Researcher: The target is the DUF2536 domain-containing protein from Bacillaceae.
Target sequence: MNFITELIHDKVEAAEAVSLLELEKKINDLIEINKALMLEVHHISYQVASSPKGFLLYSAIVHFKAKKHA
Starting nanobody, numbered sequentially from its first residue: DVQLVESGGGLVQPGGSLRLSCAASGRTLSDLNTGWFRQAPGKEREFVVAIFTNGGTVDAVSLEGRFTISRDNAKNTVYLQINSLRPEDTAVYYCASREPSDYIKLLLPESYDYWGQGTLVTVSS

This is the structural model for those sequences.
Amino acid sequence: MNFITELIHDKVEAAEAVSLLELEKKINDLIEINKALMLEVHHISYQVASSPKGFLLYSAIVHFKAKKHA
Amino acid sequence: DVQLVESGGGLVQPGGSLRLSCAASGRTLSDLNTGWFRQAPGKEREFVVAIFTNGGTVDAVSLEGRFTISRDNAKNTVYLQINSLRPEDTAVYYCASREPSDYIKLLLPESYDYWGQGTLVTVSS
Repeated sequence: MNFITELIHDKVEAAEAVSLLELEKKINDLIEINKALMLEVHHISYQVASSPKGFLLYSAIVHFKAKKHA
Repeated sequence: DVQLVESGGGLVQPGGSLRLSCAASGRTLSDLNTGWFRQAPGKEREFVVAIFTNGGTVDAVSLEGRFTISRDNAKNTVYLQINSLRPEDTAVYYCASREPSDYIKLLLPESYDYWGQGTLVTVSS
């Protein structure tokens, strides 16, 4: 069995909130954490859905990729 | 001063496709984050899609991948490709741009510094 030291190339994170403003804040917290891993946002997929109780739930999937050299 | 001018709106049949353009002057769009919003009659302006300076994108799941943003740096223009048009896509579409930052400020209209006047898309039923 070969163990290869993993290089972080891609990472997917999720966030959800009860407001759009809170969702953006959570996404920015994720950006800060992944910045330390030299990852930047490649794509964000954003969704609003009604909960069974009728309030709106905001969610996002954030795809991070390794930063490119300058 | 930065100006954004949308074009390409019009009347289309359901199931059709349309490409909107947002031409900029005064700034280079590759140096800005740019997004598309839309406002249907009687509704609030809503986020559609955005593109970062690095080419990364933000989109909405509810739009089912029918809306694609792209940027042509040579023409200083951002595009919105709309496929599989539905009557509920009828709205005024706005191009907006903002100064980039380390933080996401793309989903809310008040976060954008520059706005076009909008282009009307009508999908007949």
The structures and binding effects here are all computed, not measured, and could be wrong.

Researcher: Start with T57I in CDR2 plus L108T in CDR3. Is this mutant worth pursuing for binding?

Modeller: Not for binding; it is predicted to match the template, which stays as it is. T57 pairs backbone to backbone with the target's H42 and I44. I57 keeps that pairing and adds side-chain contact with H43. In exchange, L108 loses its packing on the target's L20, since T108 only grazes it, and L106 drops a backbone hydrogen bond to E24. Gains and losses may simply offset.

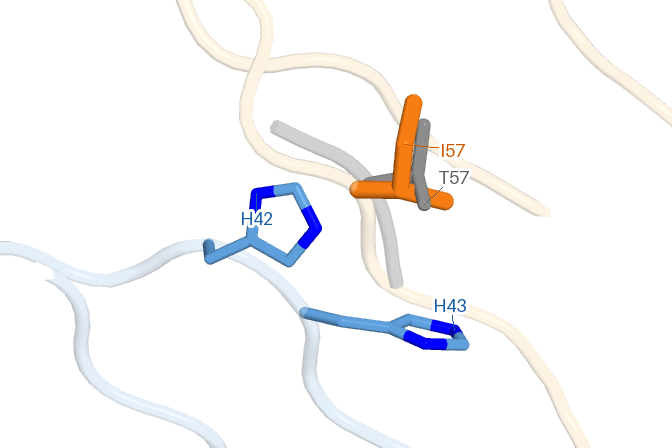
Close-up of T57I beside the target's H42 and H43, with the old side chain gray, the new one orange and the target blue. Here and below, any dashes link polar atoms that lie close in one sampled model; some don't hold up in repeat predictions, and the text doesn't count them.

Researcher: Next, V58Q in CDR2 with I104T in CDR3. How does this mutant compare with the template in its binding?

Modeller: Far worse, by prediction, so the template stands. V58 packs on the target's I44, while I104 packs on I31 and its backbone hydrogen-bonds to N28. The model finds no reliable placement for the mutant, so no new contacts can be read. Both substitutions put a polar side chain where a greasy one met greasy target residues, which probably hurts, though the pair can't be separated.

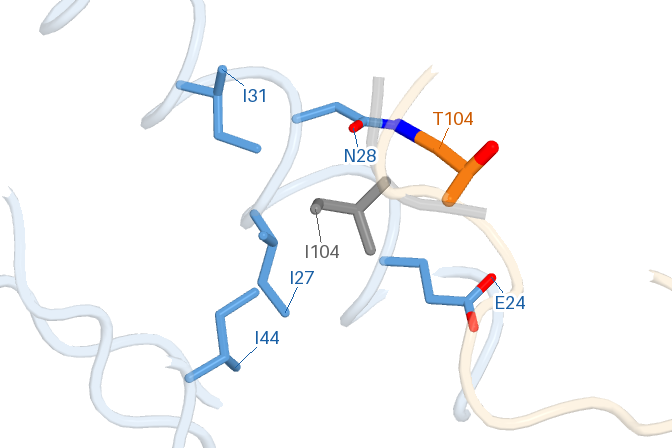
Close-up of I104T beside the target's E24, I27, N28, I31 and I44.

Researcher: How does F52E with D59Y, both in CDR2, alter the way the binder recognises the target?

Modeller: Recognition is predicted to worsen, and the template is kept. F52 packs on the target's V41 and I44. D59 hydrogen-bonds to H43, and its backbone pairs with I44 and Y46. The mutant's pose is too uncertain to show what replaces these. A charged E52 facing V41 and I44 is a plausible problem, but D59Y may contribute as much.

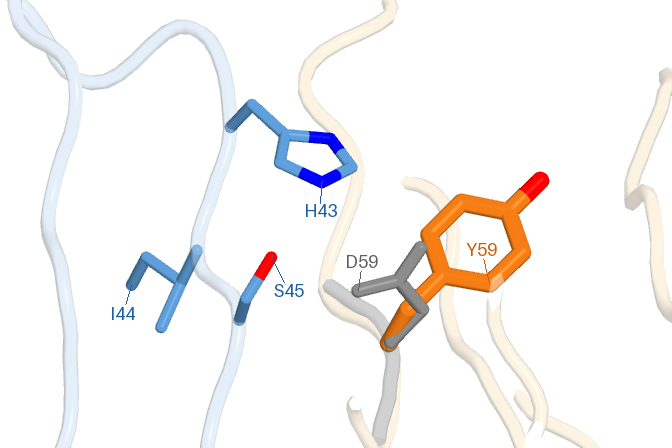
Close-up of D59Y beside the target's H43, I44 and S45.

Researcher: Now G56A in CDR2 with I104F in CDR3. A gain or a loss for binding, in your view?

Modeller: A gain, according to the prediction, and this mutant becomes the template. G56 hardly meets the target, whereas A56 packs on V41 and H42. F104 keeps the backbone hydrogen bond to N28 and trades I31 for E24, I27 and I44. The larger aromatic ring likely covers more of the greasy surface there, but the two substitutions share the credit.

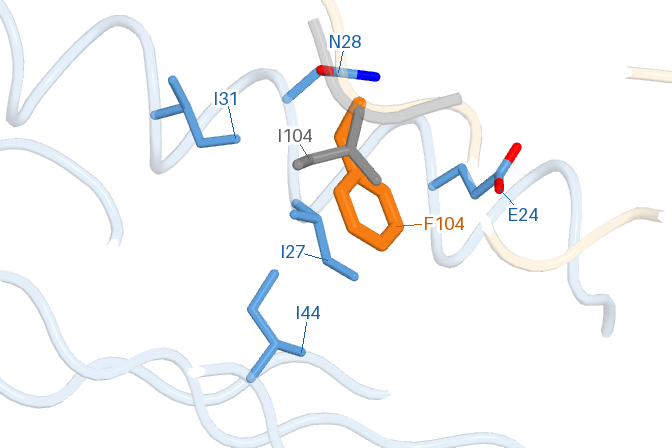
Close-up of I104F beside the target's E24, I27, N28, I31 and I44.

Researcher: Does T57Y with V58W, two neighbours in CDR2, cost us anything in binding?

Modeller: Yes, a great deal of binding is predicted to be lost, so the template is unchanged. T57 contributes backbone pairing with the target's H42 and I44, and V58 packs on I44. With both replaced, the model can't place the binder reliably. Two bulky aromatics side by side may be too large for this spot; which one does the harm is unknown.

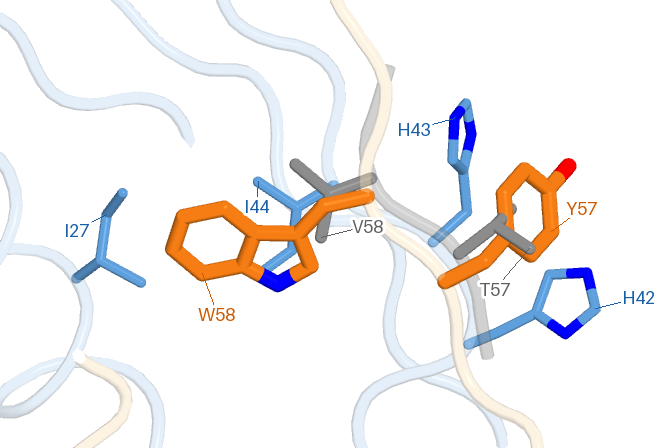
Close-up of T57Y and V58W beside the target's I27, H42, H43 and I44.

Researcher: Relative to the template, is Y103H with L108E, both in CDR3, a tighter or a looser binder?

Modeller: Much looser, as modelled, and the template holds. Y103 packs on the target's N28 and L108 on L20. Neither new side chain gets a dependable position. E108 would put a negative charge near L20 and the target's own negative E24, a likely source of trouble, although Y103H changes at the same time.

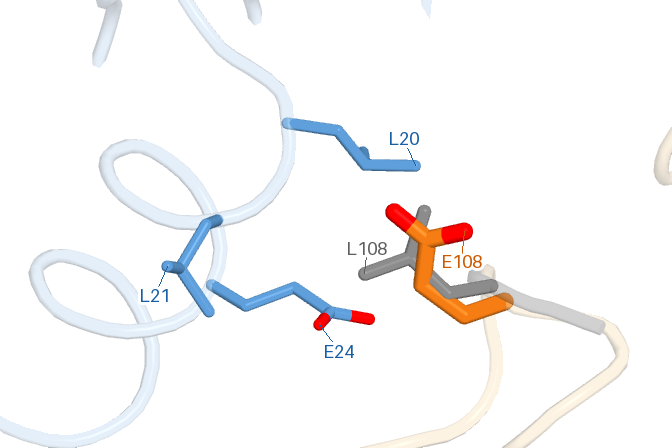
Close-up of L108E beside the target's L20, L21 and E24.

Researcher: Is V58F in CDR2 with L107I in CDR3 worth pursuing?

Modeller: No, it is predicted to bind far worse, and the template stays. V58 packs on the target's I44. L107 packs on L20, E24 and Y46, with a backbone hydrogen bond to E24. The mutant's placement is unreliable, so the contacts don't show which substitution matters. Both keep the chemistry greasy, so any fault probably lies in size or shape.

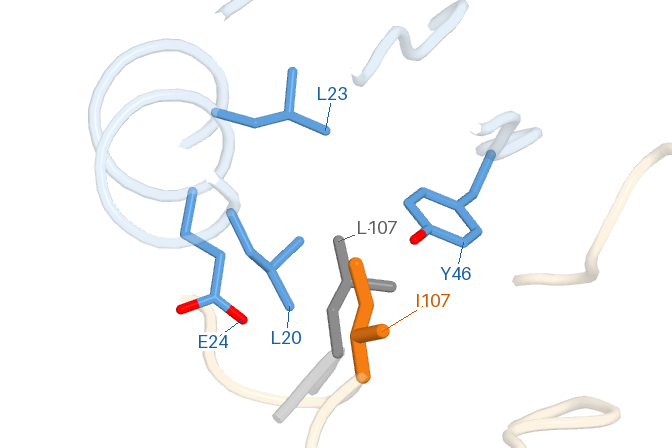
Close-up of L107I beside the target's L20, L23, E24 and Y46.

Researcher: Take position 107 alone, then. Following L107Y, how does the binder compare with the template?

Modeller: It is expected to bind far worse, so the template is retained. This time the loss belongs to a single substitution. L107 touches the target's L20, E24 and Y46, and the model offers no trustworthy pose for Y107. A larger ring with a polar hydroxyl probably suits this leucine-sized site poorly.

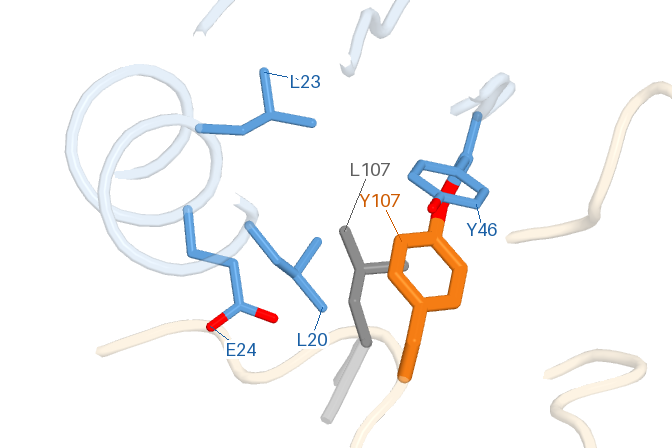
Close-up of L107Y beside the target's L20, L23, E24 and Y46.

Researcher: D59Q in CDR2 removes a negative charge. How does it alter recognition?

Modeller: Recognition is predicted to be essentially unchanged, and the template stays. D59 hydrogen-bonds to the target's H43; Q59 packs on H43 instead. The backbone pairing with I44 and Y46 survives, T57 gains hydrogen bonds to H43, and V61 now packs on Y46. The preserved backbone pairing may be why the swap is tolerated.

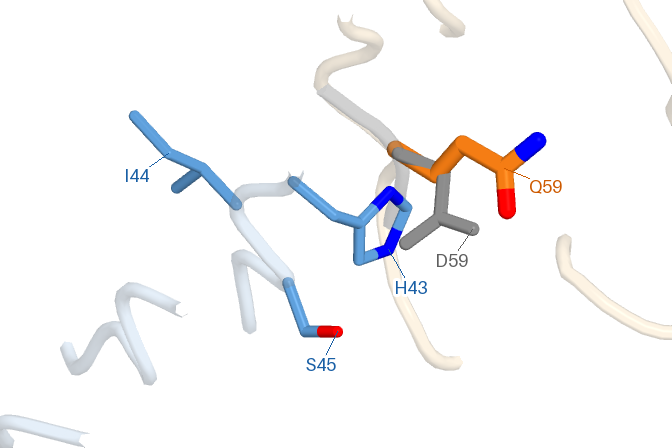
Close-up of D59Q beside the target's H43, I44 and S45.

Researcher: A56H goes back to a CDR2 position already in the template. Gain or loss?

Modeller: Seemingly a loss: predicted binding is worse, and A56 stays. A56 packs on the target's V41 and H42. H56 still packs on H42 and adds a side-chain hydrogen bond to the backbone of V41, yet that doesn't rescue it. The bulkier, polar ring is perhaps a poorer match for a place where a small side chain fits.

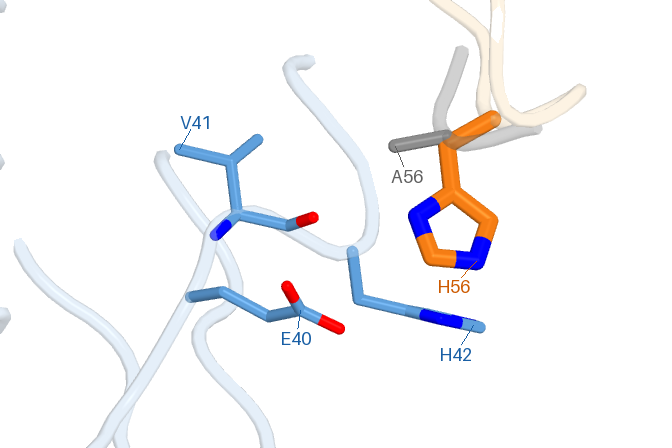
Close-up of A56H beside the target's E40, V41 and H42.

Researcher: Does T57V with V58M, again in CDR2, cost us any binding?

Modeller: No, it is predicted to gain binding, and it becomes the template. V57 packs on the target's H43 and keeps the backbone pairing with I44, though not with H42. M58 packs on I44 as V58 does. Nearby, N54 gains a side-chain hydrogen bond to the backbone of V41, while F52 lets go of V41. The added greasy contact at H43 may help, but the pair can't be split.

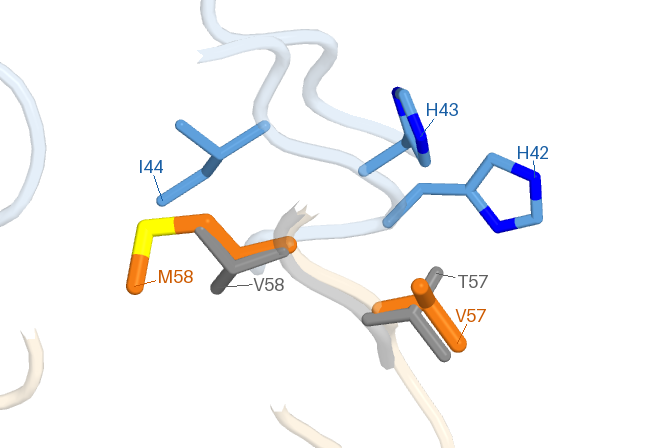
Close-up of T57V and V58M beside the target's H42, H43 and I44.

Researcher: In CDR3, is F104S with L108F tighter or looser than the template?

Modeller: Far looser, by prediction, and the template is kept. F104 packs on the target's E24, I27, I31 and I44 and has a backbone hydrogen bond to N28. S104 only skims E24 and N28. F108, meanwhile, holds L20 and L21 and adds E24. The small, polar serine probably leaves greasy target surface uncovered, and the extra contact at 108 doesn't make up for it.

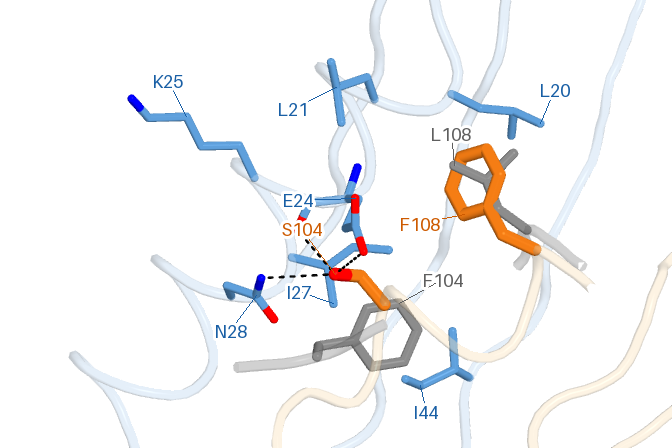
Close-up of F104S and L108F beside the target's L20, L21, E24, K25, I27, N28 and I44.

Researcher: L107Y again, now with V57 and M58 in the template. Is it worth pursuing here?

Modeller: No, it is still predicted to bind far worse, and L107 stays. Here the pose can be read. Y107 keeps L20 and forms a side-chain hydrogen bond to E24, but loses Y46 and the backbone hydrogen bond to E24. F104 also leaves E24, and L108 leaves L20 and L21. The bulkier ring seems to disturb its neighbours, and new contacts from M58, D59 and K105 don't compensate.

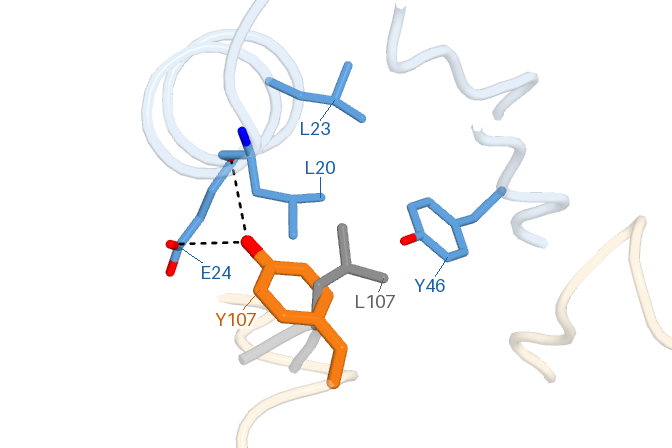
Close-up of L107Y, in the newer template, beside the target's L20, L23, E24 and Y46.

Researcher: Following V57T with F104I, which restores two starting residues, how does the binder compare?

Modeller: It is predicted to bind worse, so the template stands. T57 regains backbone pairing with the target's H42 but loses its packing on H43. I104 keeps N28 and I31 and gives up E24, I27 and I44. N54 also loses its hydrogen bond to V41. Less greasy contact is the likely reason, shared between the two positions.

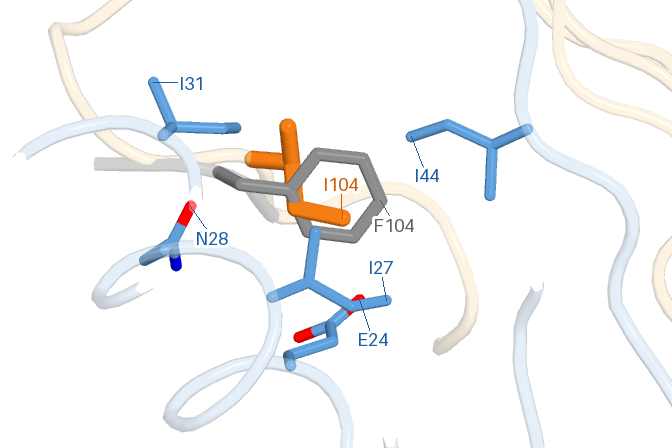
Close-up of F104I beside the target's E24, I27, N28, I31 and I44.

Researcher: How does Y103V in CDR3 alter recognition?

Modeller: Hardly at all, by prediction; the template stays. Y103 packs on the target's N28, and V103 only brushes it. Losing most of that contact at no predicted cost suggests it contributes little.

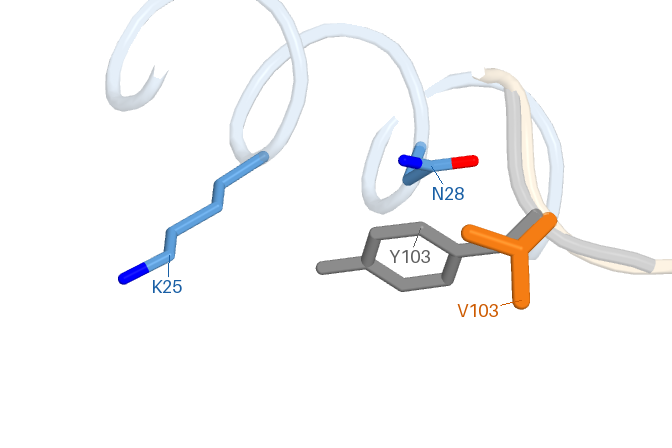
Close-up of Y103V beside the target's K25 and N28.

Researcher: And D102E with Y103R, also in CDR3: a gain or a loss?

Modeller: Seemingly neither; predicted binding is about level, and the template is unchanged. R103 packs on the target's N28 just as Y103 does. E102 skims N28, as D102 does, and also E32. With contacts so alike, a similar result is unsurprising.

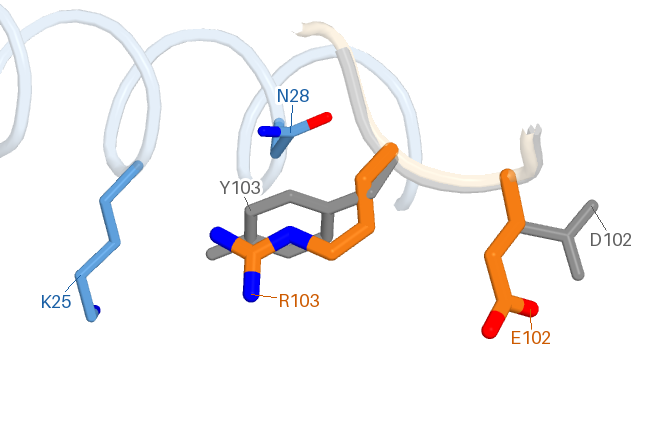
Close-up of D102E and Y103R beside the target's K25 and N28.

Researcher: Does L107M with L108I, two greasy-for-greasy swaps in CDR3, cost us anything?

Modeller: Yes, some binding is predicted to be lost, and both leucines stay. M107 keeps L20 and the backbone hydrogen bond to the target's E24, but not the packing on E24 and Y46. I108 moves from L20 and L21 to E24. Greasy character alone appears insufficient here; side-chain shape probably counts too.

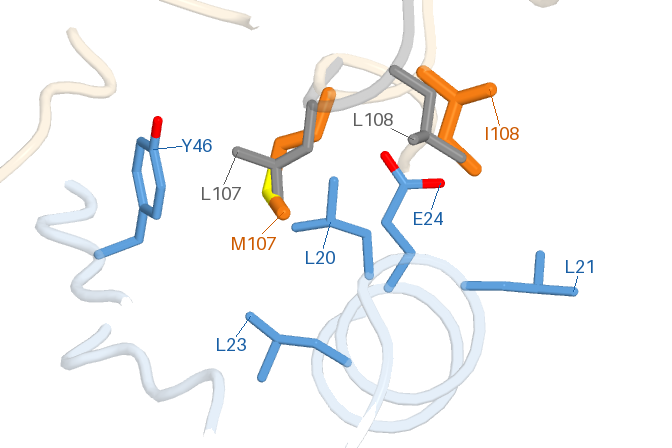
Close-up of L107M and L108I beside the target's L20, L21, L23, E24 and Y46.

Researcher: F52L in CDR2 trades an aromatic for a smaller greasy side chain. Tighter or looser?

Modeller: Tighter, according to the prediction, and L52 enters the template. The contacts don't explain it: F52 packs on the target's I44, while L52 makes no steady contact with the target at all.

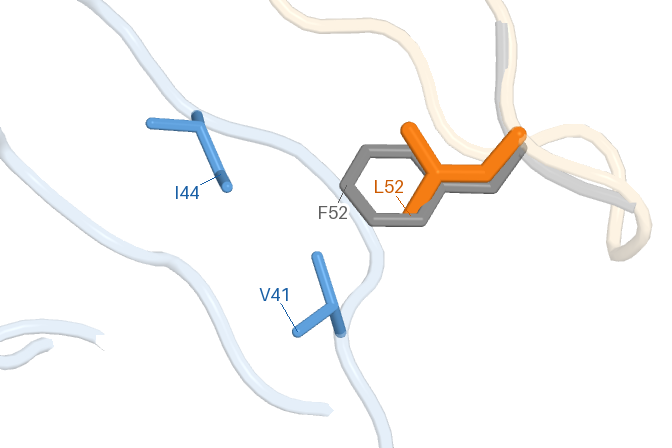
Close-up of F52L beside the target's V41 and I44.

Researcher: Is L107V with L108Y, back in CDR3, worth pursuing?

Modeller: No, it is predicted to bind far worse, and the template stays. V107 keeps L20 and Y46 but loses both its packing on the target's E24 and its backbone hydrogen bond there. Y108 holds L20, swaps L21 packing for E24, and hydrogen-bonds to the backbone of L21. The smaller V107 probably fills its site less well, though Y108 may share the blame.

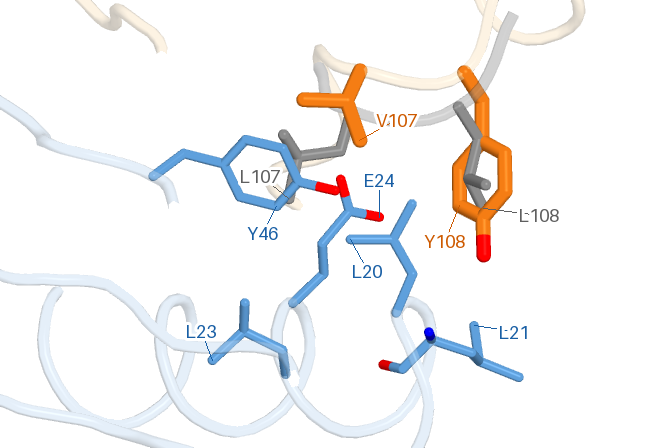
Close-up of L107V and L108Y beside the target's L20, L21, L23, E24 and Y46.

Researcher: Which design does that leave as the best?

Modeller: The template carrying F52L, G56A, T57V, V58M and I104F. It is predicted to bind far better than the starting nanobody, with only moderate confidence in its interface.
Final nanobody sequence: DVQLVESGGGLVQPGGSLRLSCAASGRTLSDLNTGWFRQAPGKEREFVVAILTNGAVMDAVSLEGRFTISRDNAKNTVYLQINSLRPEDTAVYYCASREPSDYFKLLLPESYDYWGQGTLVTVSS

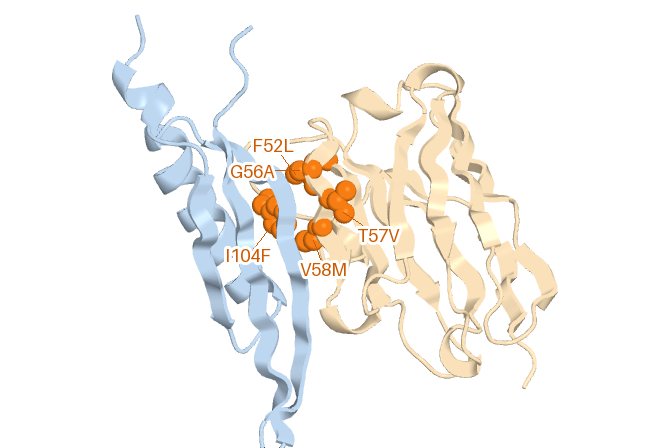
The whole final complex, with the target pale blue, the binder pale orange and the side chains that differ from the start shown as orange spheres.

Researcher: So what does this target want from a binder?

Modeller: The predictions favor two greasy contact areas joined by backbone pairing. In CDR3, position 104 wants a large greasy side chain, with phenylalanine favored over isoleucine, to cover the target's I27, I31 and I44; the mutants with threonine or serine there fare badly. Position 107 wants leucine, against L20, E24 and Y46. Tyrosine fails there on its own, and isoleucine, methionine and valine all appear in losing pairs. Leucine is also the safest choice at 108, though the evidence is less clear: threonine is tolerated alongside T57I, and the other replacements are never tested alone.

In CDR2, the backbone of 57 and 59 pairs with the target's strand around I44. Valine at 57 and methionine at 58 are favored as a pair, while the mutants with glutamine, tryptophan or phenylalanine at 58 do poorly. Position 56 favors small alanine over histidine. Position 52 favors leucine over phenylalanine, for reasons the contacts don't show. Position 59 accepts glutamine, and 103 accepts valine, so both leave some freedom.

What to avoid, then, is polar side chains at 104 and any departure from leucine at 107. An added negative charge near L20 and E24 also looks risky, though that rests on a paired mutant.